Q: The target is a 3'-5' exonuclease domain-containing protein from Triticeae.

Target sequence: ESCLPPRRTGIQPAAAPHRNPAFAASKMARQPPPKDERPYHFDAQGIDIKATVTTQASTVEAWISRVWASYLRDADEKLVGLDTEFTNAVFGKRQKDLPKEQKQRAAVLQLCVANECLVYHIVHARHVPAMLRRFLADRDIVFCGAGIKQDQDMLGYYGLNIASSFDLQERVEVPKNVCSKPTPSLIDLSNYLLGTKFSKDGECDKLRRSGWGVFPLTLERIRYAAVDARLSFEVARRHFRSGCYDRPGDRLNFAVI

Starting minibinder: MTKAEEFREFLRQALEAQESGELSWEEVLFSASVFAMEEFEDEEDLKLYEEVKKELLEKIANQ

In silico complex, binder last:
């Protein structure tokens, strides 16, 4: 359950510890999930989001195993929405004395497949699971986000590399009479492709700029983080016309559009 | 809530997570440091942070 091969051989269902726990592993498997492992459920303009918020490697592994089994294994295009939130905080050193690439890092990594969103508070993780590293490095999985090169830079601190990415802002076109910007925002793309009515104003500007390194994440920050990853996924699958992620009763299904 | 009151509540929750094994002492200190760096401006709040930092550094040294 715990050890995952490259995706061509598939991820095993249910990533549980190996069976020979002399002292701890079977007791660990029977422990209740940590308090912050329960999912949050949001609705954003009829878009359903199930957000798993965690600092724990085992929860990240379980999330990856679940979305692999439920969606990615059999999908013709293996798509994952990706976003990050960053922090400028550097413990123990003056920030101005550091190289640029060490002044910022991801505080939160968000991954989304269908309505399943992981909100990984990675800056507080004791260790980053090897399964996550292999997941991001899998060339058959296309990680989609707005400005995704910046997200890759922010993840470098943790030794994480995105092998196959798709920048929504660079690759998804919007007619000039719909959006005159040279580079449409994720909100612009969402409004055009998904029919959403998200505001472009600065209501979320303070959430965007600060607080991502503080434990725990507030509900507002969890919602903000989850929505961005969820929209990145849906914009991507709309662009690729990928219907294999349809869910019963989802207003975004290709089958009802 | 004042910024100091918010800081104490976040710190309380981080300490709870440390006690349960979710966070290390280093991660509690990091969380406190981020809050102070981003939210504290006046000298009294910064003194509060420095006292908490000292206590957390002692926990780190003694683990």
């Amino acid at each position: 359950e715990s050890c995952l091969p490259p995706r061509r051989t598939g991820i095993q269902p249910a990533a549980a510890p190996h069976r020979n726990p002399a002292f701890a592993a079977s007791k660990m498997a029977r422990q209740p999930p940590p308090k912050d492992e329960r999912p949050y459920h949001f609705d954003a303009q009829g878009i359903d989001i199930k957000a798993t918020v965690t600092t724990q490697a085992s929860t990240v592994e379980a999330w990856i195993s679940r979305v692999w089994a439920s969606y990615l294994r059999d999908a013709d295009e293996k798509l994952v929405g990706l976003d990050t939130e960053f922090t400028n905080a550097v413990f123990g050193k003056r920030q101005k004395d550091l190289p640029k690439e060490q002044k910022q890092r991801a505080a939160v990594l968000q991954l989304c497949v269908a309505n399943e969103c992981l909100v990984y508070h990675i800056v507080h993780a004791r260790h980053v699971p090897a399964m996550l590293r292999r997941f991001l490095a899998d060339r058959d999985i296309v990680f989609c986000g707005a400005g995704i090169k910046q997200d890759q830079d922010m993840l470098g601190y943790y030794g994480l590399n995105i092998a196959s990415s798709f920048d929504l802002q660079e690759r998804v076109e919007v007619p000039k009479n719909v959006c005159s910007k040279p580079t449409p925002s994720l909100i612009d793309l969402s409004n055009y492709l998904l029919g959403t009515k998200f505001s472009k104003d600065g209501e979320c500007d303070k959430l965007r700029r600060s607080g991502w390194g503080v434990f725990p994440l507030t509900l507002e920050r969890i919602r903000y983080a989850a929505v961005d990853a969820r929209l990145s996924f849906e914009v991507a699958r709309r662009h690729f016309r990928s219907g294999c992620y349809d869910r019963p009763g989802d207003r975004l299904n290709f089958a009802v559009i | 809530m004042t910024k100091a009151e918010e800081f104490r509540e976040f710190l309380r929750q981080a300490l709870e997570a440390q006690e349960s094994g979710e966070l290390s002492w280093e991660e509690v200190l990091f969380s406190a440091s981020v809050f102070a760096m981003e939210e504290f401006e006046d000298e009294e709040d910064l003194k509060l942070y420095e006292e908490v930092k000292k206590e957390l550094l002692e926990k780190i040294a003694n683990q």

All structures and binding effects here are computed, not measured.

Step 1 combines L23→G and S24→D in a binder loop. L23 rests against target H124 and F215, and its backbone hydrogen-bonds to target R126, which S24 only grazes. What happens?

A: The variant is predicted to bind far more weakly, with no reliable placement on the target. Glycine removes the leucine side chain and may loosen the loop, though the added charge could also matter. The starting design remains the template, the design on which the next mutations are made.

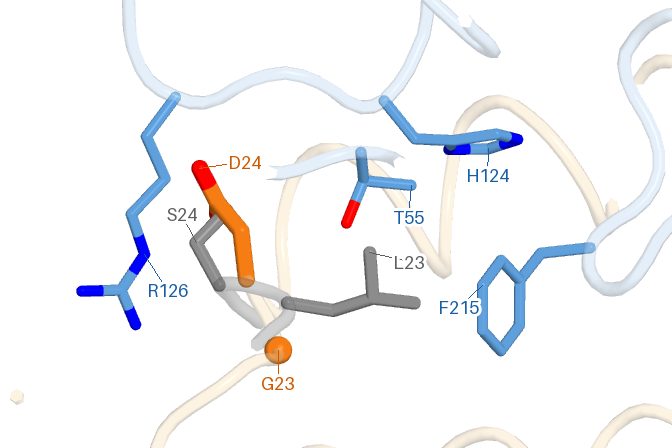
L23→G and S24→D are overlaid on the template's pose, with old side chains in gray, new ones in orange, and target T55, H124, R126 and F215 in blue. These views use one predicted model apiece and draw its polar contacts as dashes; the text goes by what most predictions agree on, which may be fewer bonds.

Q: Step 2 is F35→Y in the binder's second helix, where F35 contacts target V214. What does adding a hydroxyl do?

A: It is expected to reduce affinity sharply, and the template stays. No dependable pose emerges, but the hydroxyl may lack a hydrogen-bond partner beside the nonpolar valine.

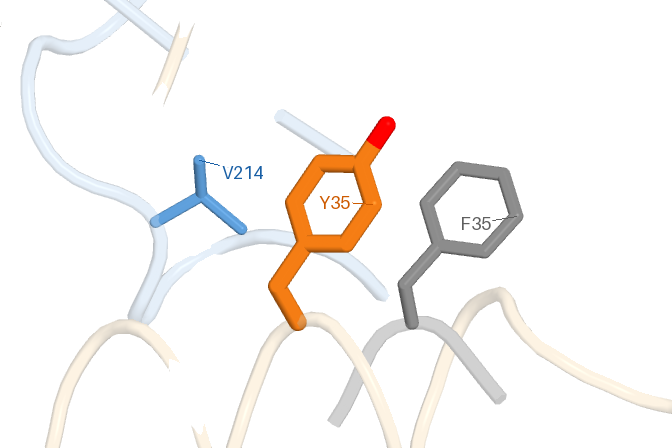
F35→Y is shown beside target V214.

Q: Step 3 pairs F30→I with M37→F on that helix. F30 lies against target A89, R105, V123 and H124, and M37 also meets A89. How does the pair fare?

A: It is predicted to destabilize the complex severely, leaving the binder's position uncertain, and is dropped. Isoleucine probably cannot cover the ring's broad patch, although either mutation could be responsible.

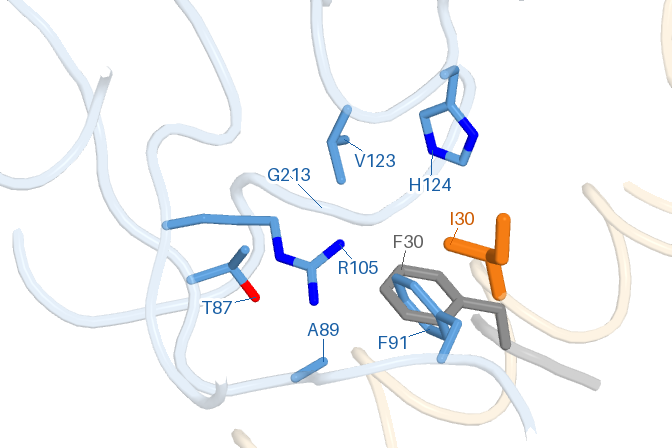
F30→I is shown among target A89, R105, V123 and H124.

Q: Step 4 is F10→Y in the binder's first helix, where F10 touches target V214, P216 and T218. What is the result?

A: Predicted affinity is about the same, so the template keeps F10. Tyrosine retains those contacts and adds target F215, which suggests that either ring suits this surface.

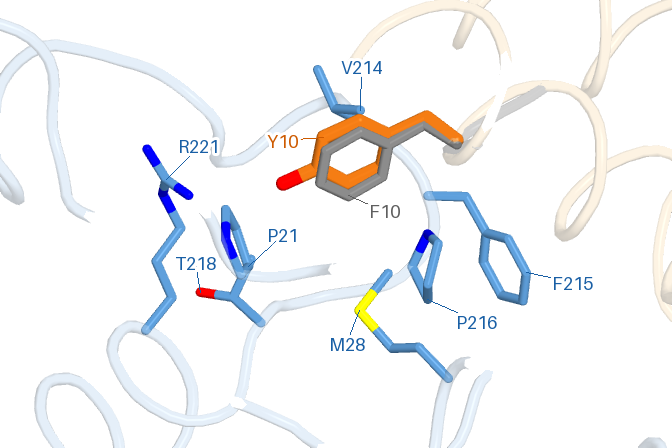
F10→Y is shown in the variant's pose with target V214, F215, P216 and T218.

Q: In step 5, A17→I enlarges a first-helix residue that touches target F215. What follows?

A: Much weaker binding is predicted, without a trustworthy pose, so alanine stays. The space against the target's ring may be too tight for a branched side chain.

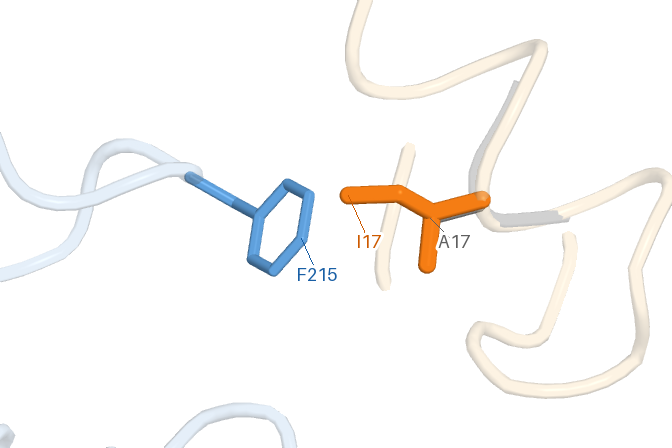
A17→I is overlaid on the template's pose beside target F215.

Q: Step 6 is E22→W in the binder's loop. E22 hydrogen-bonds to target T55 and leans on target F215. How does tryptophan compare?

A: It is expected to reduce affinity greatly and is not kept. Its contacts are unresolved, but it likely sacrifices the glutamate's hydrogen bond while adding awkward bulk.

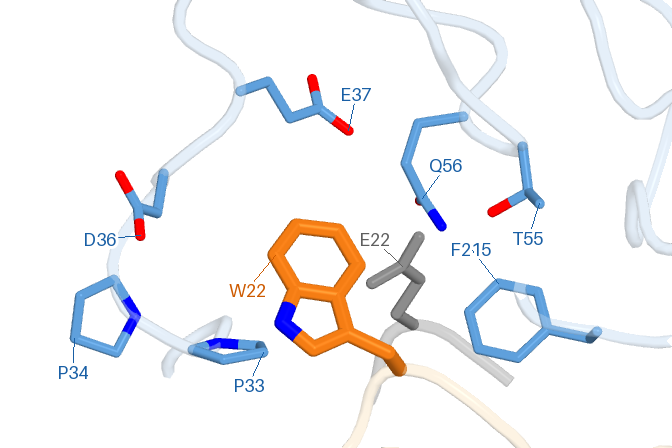
E22→W is shown near target T55, Q56 and F215.

Q: Step 7 joins A14→Q and E27→V. In the first helix A14 just brushes target F215, and in the second E27 contacts target H124. What is predicted?

A: The complex is strongly destabilized in the prediction, with no clear arrangement, and the template holds. Glutamine might crowd target F215, and valine generally suits helices poorly, but their effects cannot be separated.

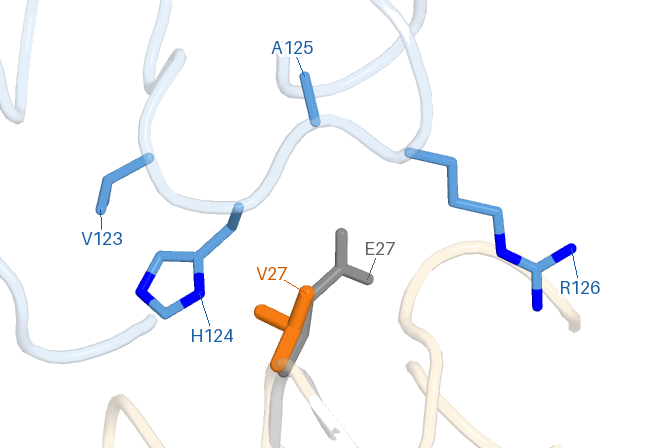
E27→V is overlaid on the template's pose near target V123, H124 and R126.

Q: Step 8 tries Q13→S and F30→M. Q13 sits against target P216, while F30 covers the target patch around A89 and V123. How does that go?

A: This variant is predicted to bind much more weakly and is set aside. It cannot be placed with confidence; plausibly serine is too short to reach the proline, or methionine replaces a flat ring poorly.

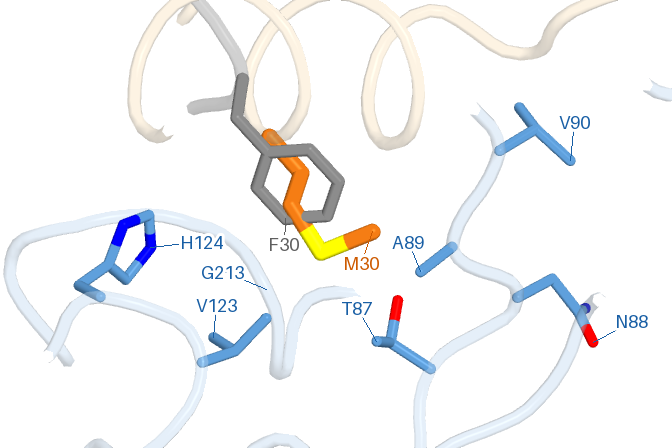
F30→M is shown with target T87, A89, V123 and H124.

Q: Step 9 combines E22→D and L23→G. Between them, these loop residues contact target T55, H124, R126 and F215. What comes of shortening both?

A: A large drop in affinity is expected, the pose is uncertain, and neither is kept. Aspartate may fall short of target T55. Both variants carrying L23→G fare badly, hinting that the leucine matters, though neither isolates it.

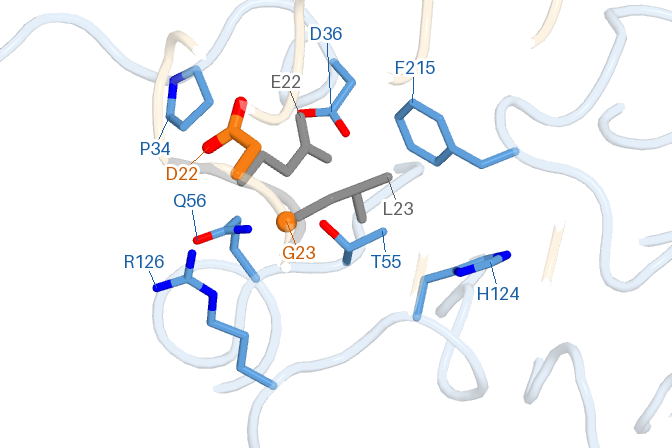
E22→D and L23→G are overlaid on the template's pose with target T55, H124, R126 and F215.

Q: Step 10 brings E27→Y and F30→W. Both old residues touch target H124, and F30 also reaches target A89, R105 and V123. What do larger side chains do?

A: They are predicted to destabilize the complex heavily, so the template is unchanged. With no reliable pose, crowding around target H124 is only a possible explanation.

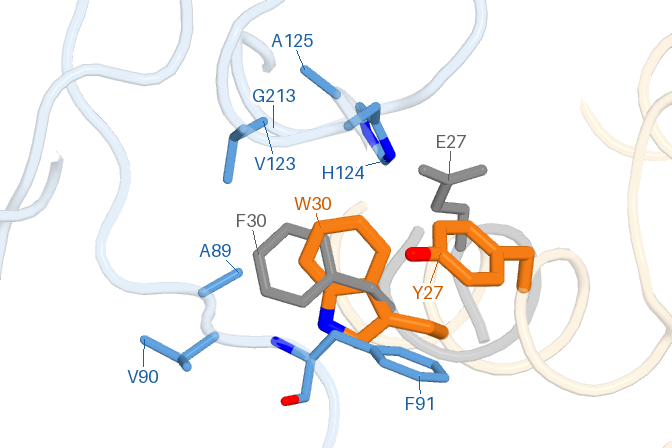
E27→Y and F30→W are shown near target A89, F91, V123 and H124.

Q: Step 11 is R8→L in the binder's first helix. R8 has no consistent contact with the target. What is the effect?

A: The variant is predicted to bind far more tightly and becomes the template. L8 makes no steady target contact either, but the pose shifts. Binder F30 gains target T87, and binder S33 and V34 gain target F91. Meanwhile binder L29 leaves F91, and binder V34 and M37 leave target A89.

Direct contacts at position 8 do not explain the gain. Leucine may improve the binder's own packing and so alter how its helices meet the target.

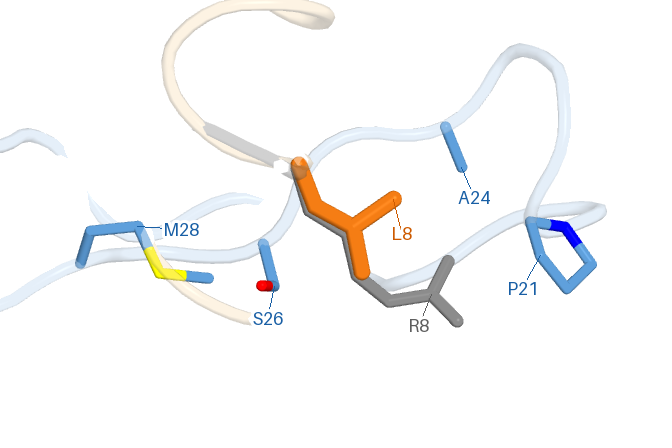
R8→L is shown in the variant's pose with target P21, A24, S26 and M28.

Q: Step 12 adds L23→F and E27→F to this template. L23 contacts target H124, F215 and, through its backbone, R126. E27 touches H124 and now forms a salt bridge with R126. How do two phenylalanines fare?

A: They are expected to reduce affinity steeply and are not carried forward. No convincing pose results, but the rings may be too bulky around target H124.

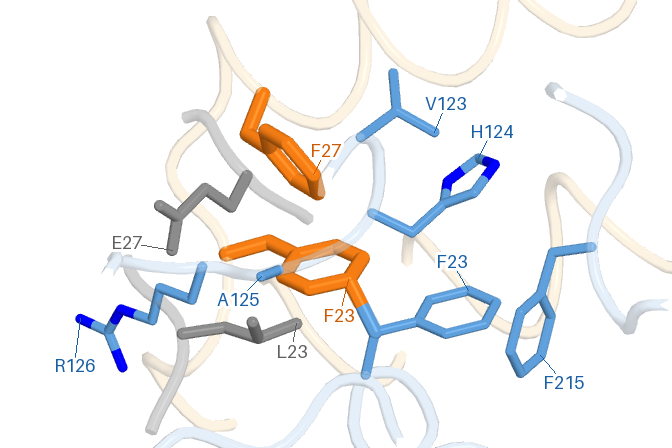
L23→F and E27→F are shown with target H124, R126 and F215.

Q: Step 13 pairs L23→F with F10→L. L23 has those same partners, and F10 lies along target V214, P216 and T218. What happens here?

A: Binding is predicted to be far weaker, with the placement unresolved, and the template stands. L23→F is a suspect because it recurs, but losing the ring at position 10 could also contribute.

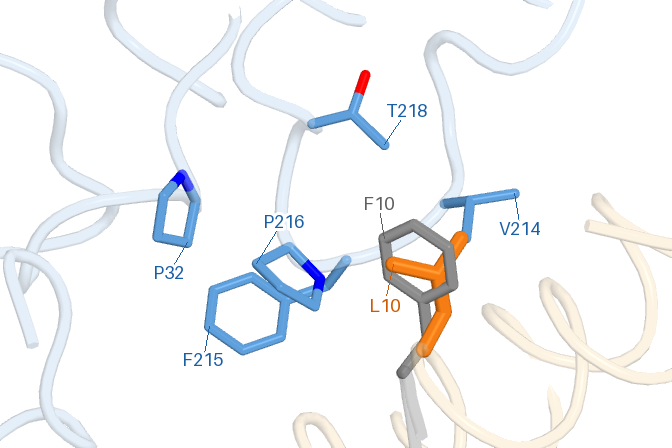
F10→L is shown beside target V214, F215, P216 and T218.

Q: Step 14 is S31→L in the binder's second helix. S31 hydrogen-bonds to the backbone of target F215. What does leucine do?

A: It is predicted to destabilize the complex greatly, so serine stays. The binder adopts a different pose, with L31 against target A89, V90 and F91. Leucine's side chain cannot hydrogen-bond and probably does not fit so near the target's backbone.

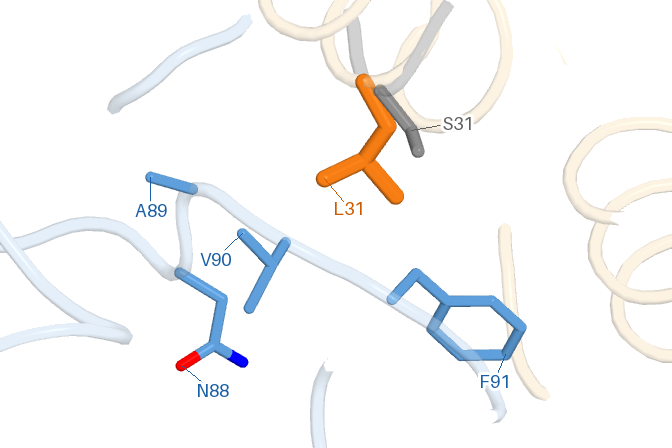
S31→L is shown in the variant's pose with target A89, V90 and F91.

Q: Step 15 makes V34→I and V52→I. V34 touches target F91, G213 and V214, while V52, in the binder's third helix, has no lasting target contact. What is the outcome?

A: Affinity is expected to fall a long way, and both valines stay. I34 keeps the same partners and I52 gains none, but the pose shifts and binder F30 loses target T87. These modest changes hardly explain the size of the loss; extra bulk may disturb either the interface or the binder's fold.

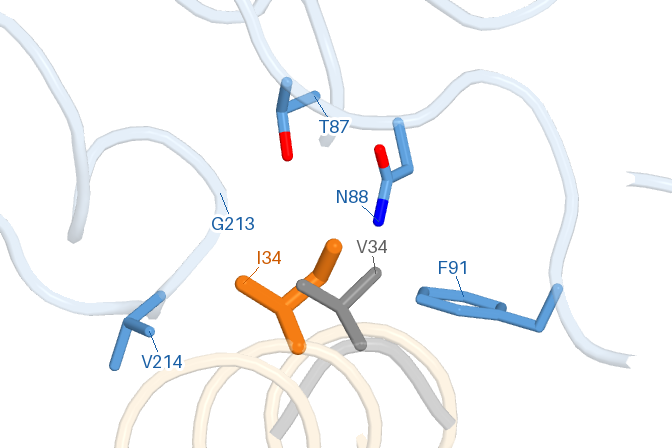
V34→I is shown among target F91, G213 and V214.

Q: Step 16 combines F10→Y and E27→S. F10 contacts target V214, P216 and T218, and E27 meets target H124 and pairs with target R126. How does this compare?

A: The pair is expected to enhance affinity and enters the template. In a shifted pose, Y10 keeps V214 and P216 but loses T218, while S27 keeps H124 without the salt bridge. F10→Y alone is roughly neutral in step 4, so a small polar residue at 27 may be what helps. That comparison uses a different template, however, and the contacts offer no clear explanation.

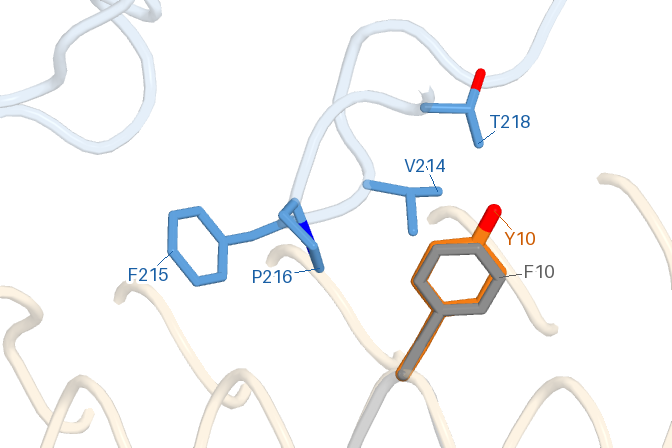
F10→Y is shown in the variant's pose near target V214, F215, P216 and T218.

Q: Which design ranks highest overall?

A: The one carrying R8→L, F10→Y and E27→S. It is predicted to bind far more tightly than the start, with a confidently modelled interface.

Its sequence: MTKAEEFLEYLRQALEAQESGELSWESVLFSASVFAMEEFEDEEDLKLYEEVKKELLEKIANQ

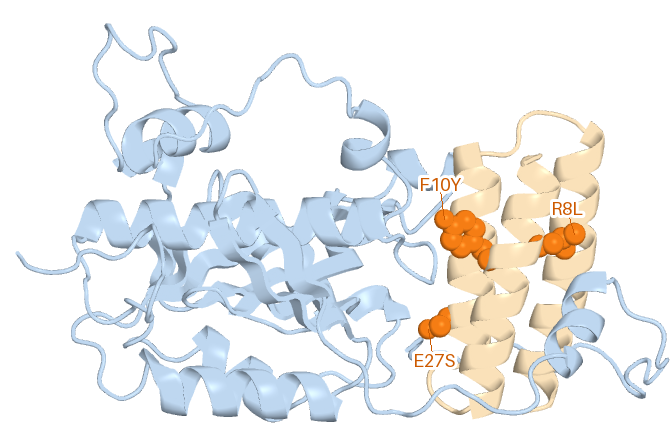
The whole complex shows the target in pale blue and the binder in pale orange, with the side chains from R8→L, F10→Y and E27→S as orange spheres.

Q: What does this target want from a binder?

A: The predictions favor a close fit around the target's V214, F215 and P216 loop: an aromatic ring at binder position 10, a small alanine at 17, phenylalanine at 35, and a serine at 31 that bonds to the target's backbone. Binder E22 and E38 add hydrogen bonds to target T55 and the G211 backbone, respectively.

Around target V123 and H124 they favor leucine at 23, serine at 27 and phenylalanine at 30, with valine at 34 against target G213 and V214, though this evidence comes from paired mutations. Leucine is preferred to arginine at 8, despite making no steady contact. In the best design, binder L11, L15, W25, E55 and L56 also gather around target A22 and F23, and binder E39 forms a salt bridge with target K206, but no mutation tests these.

The predictions argue against extra bulk at 17, 22 or 31 and a hydroxyl on the ring at 35, and, less certainly, against replacing L23, F30 or V34.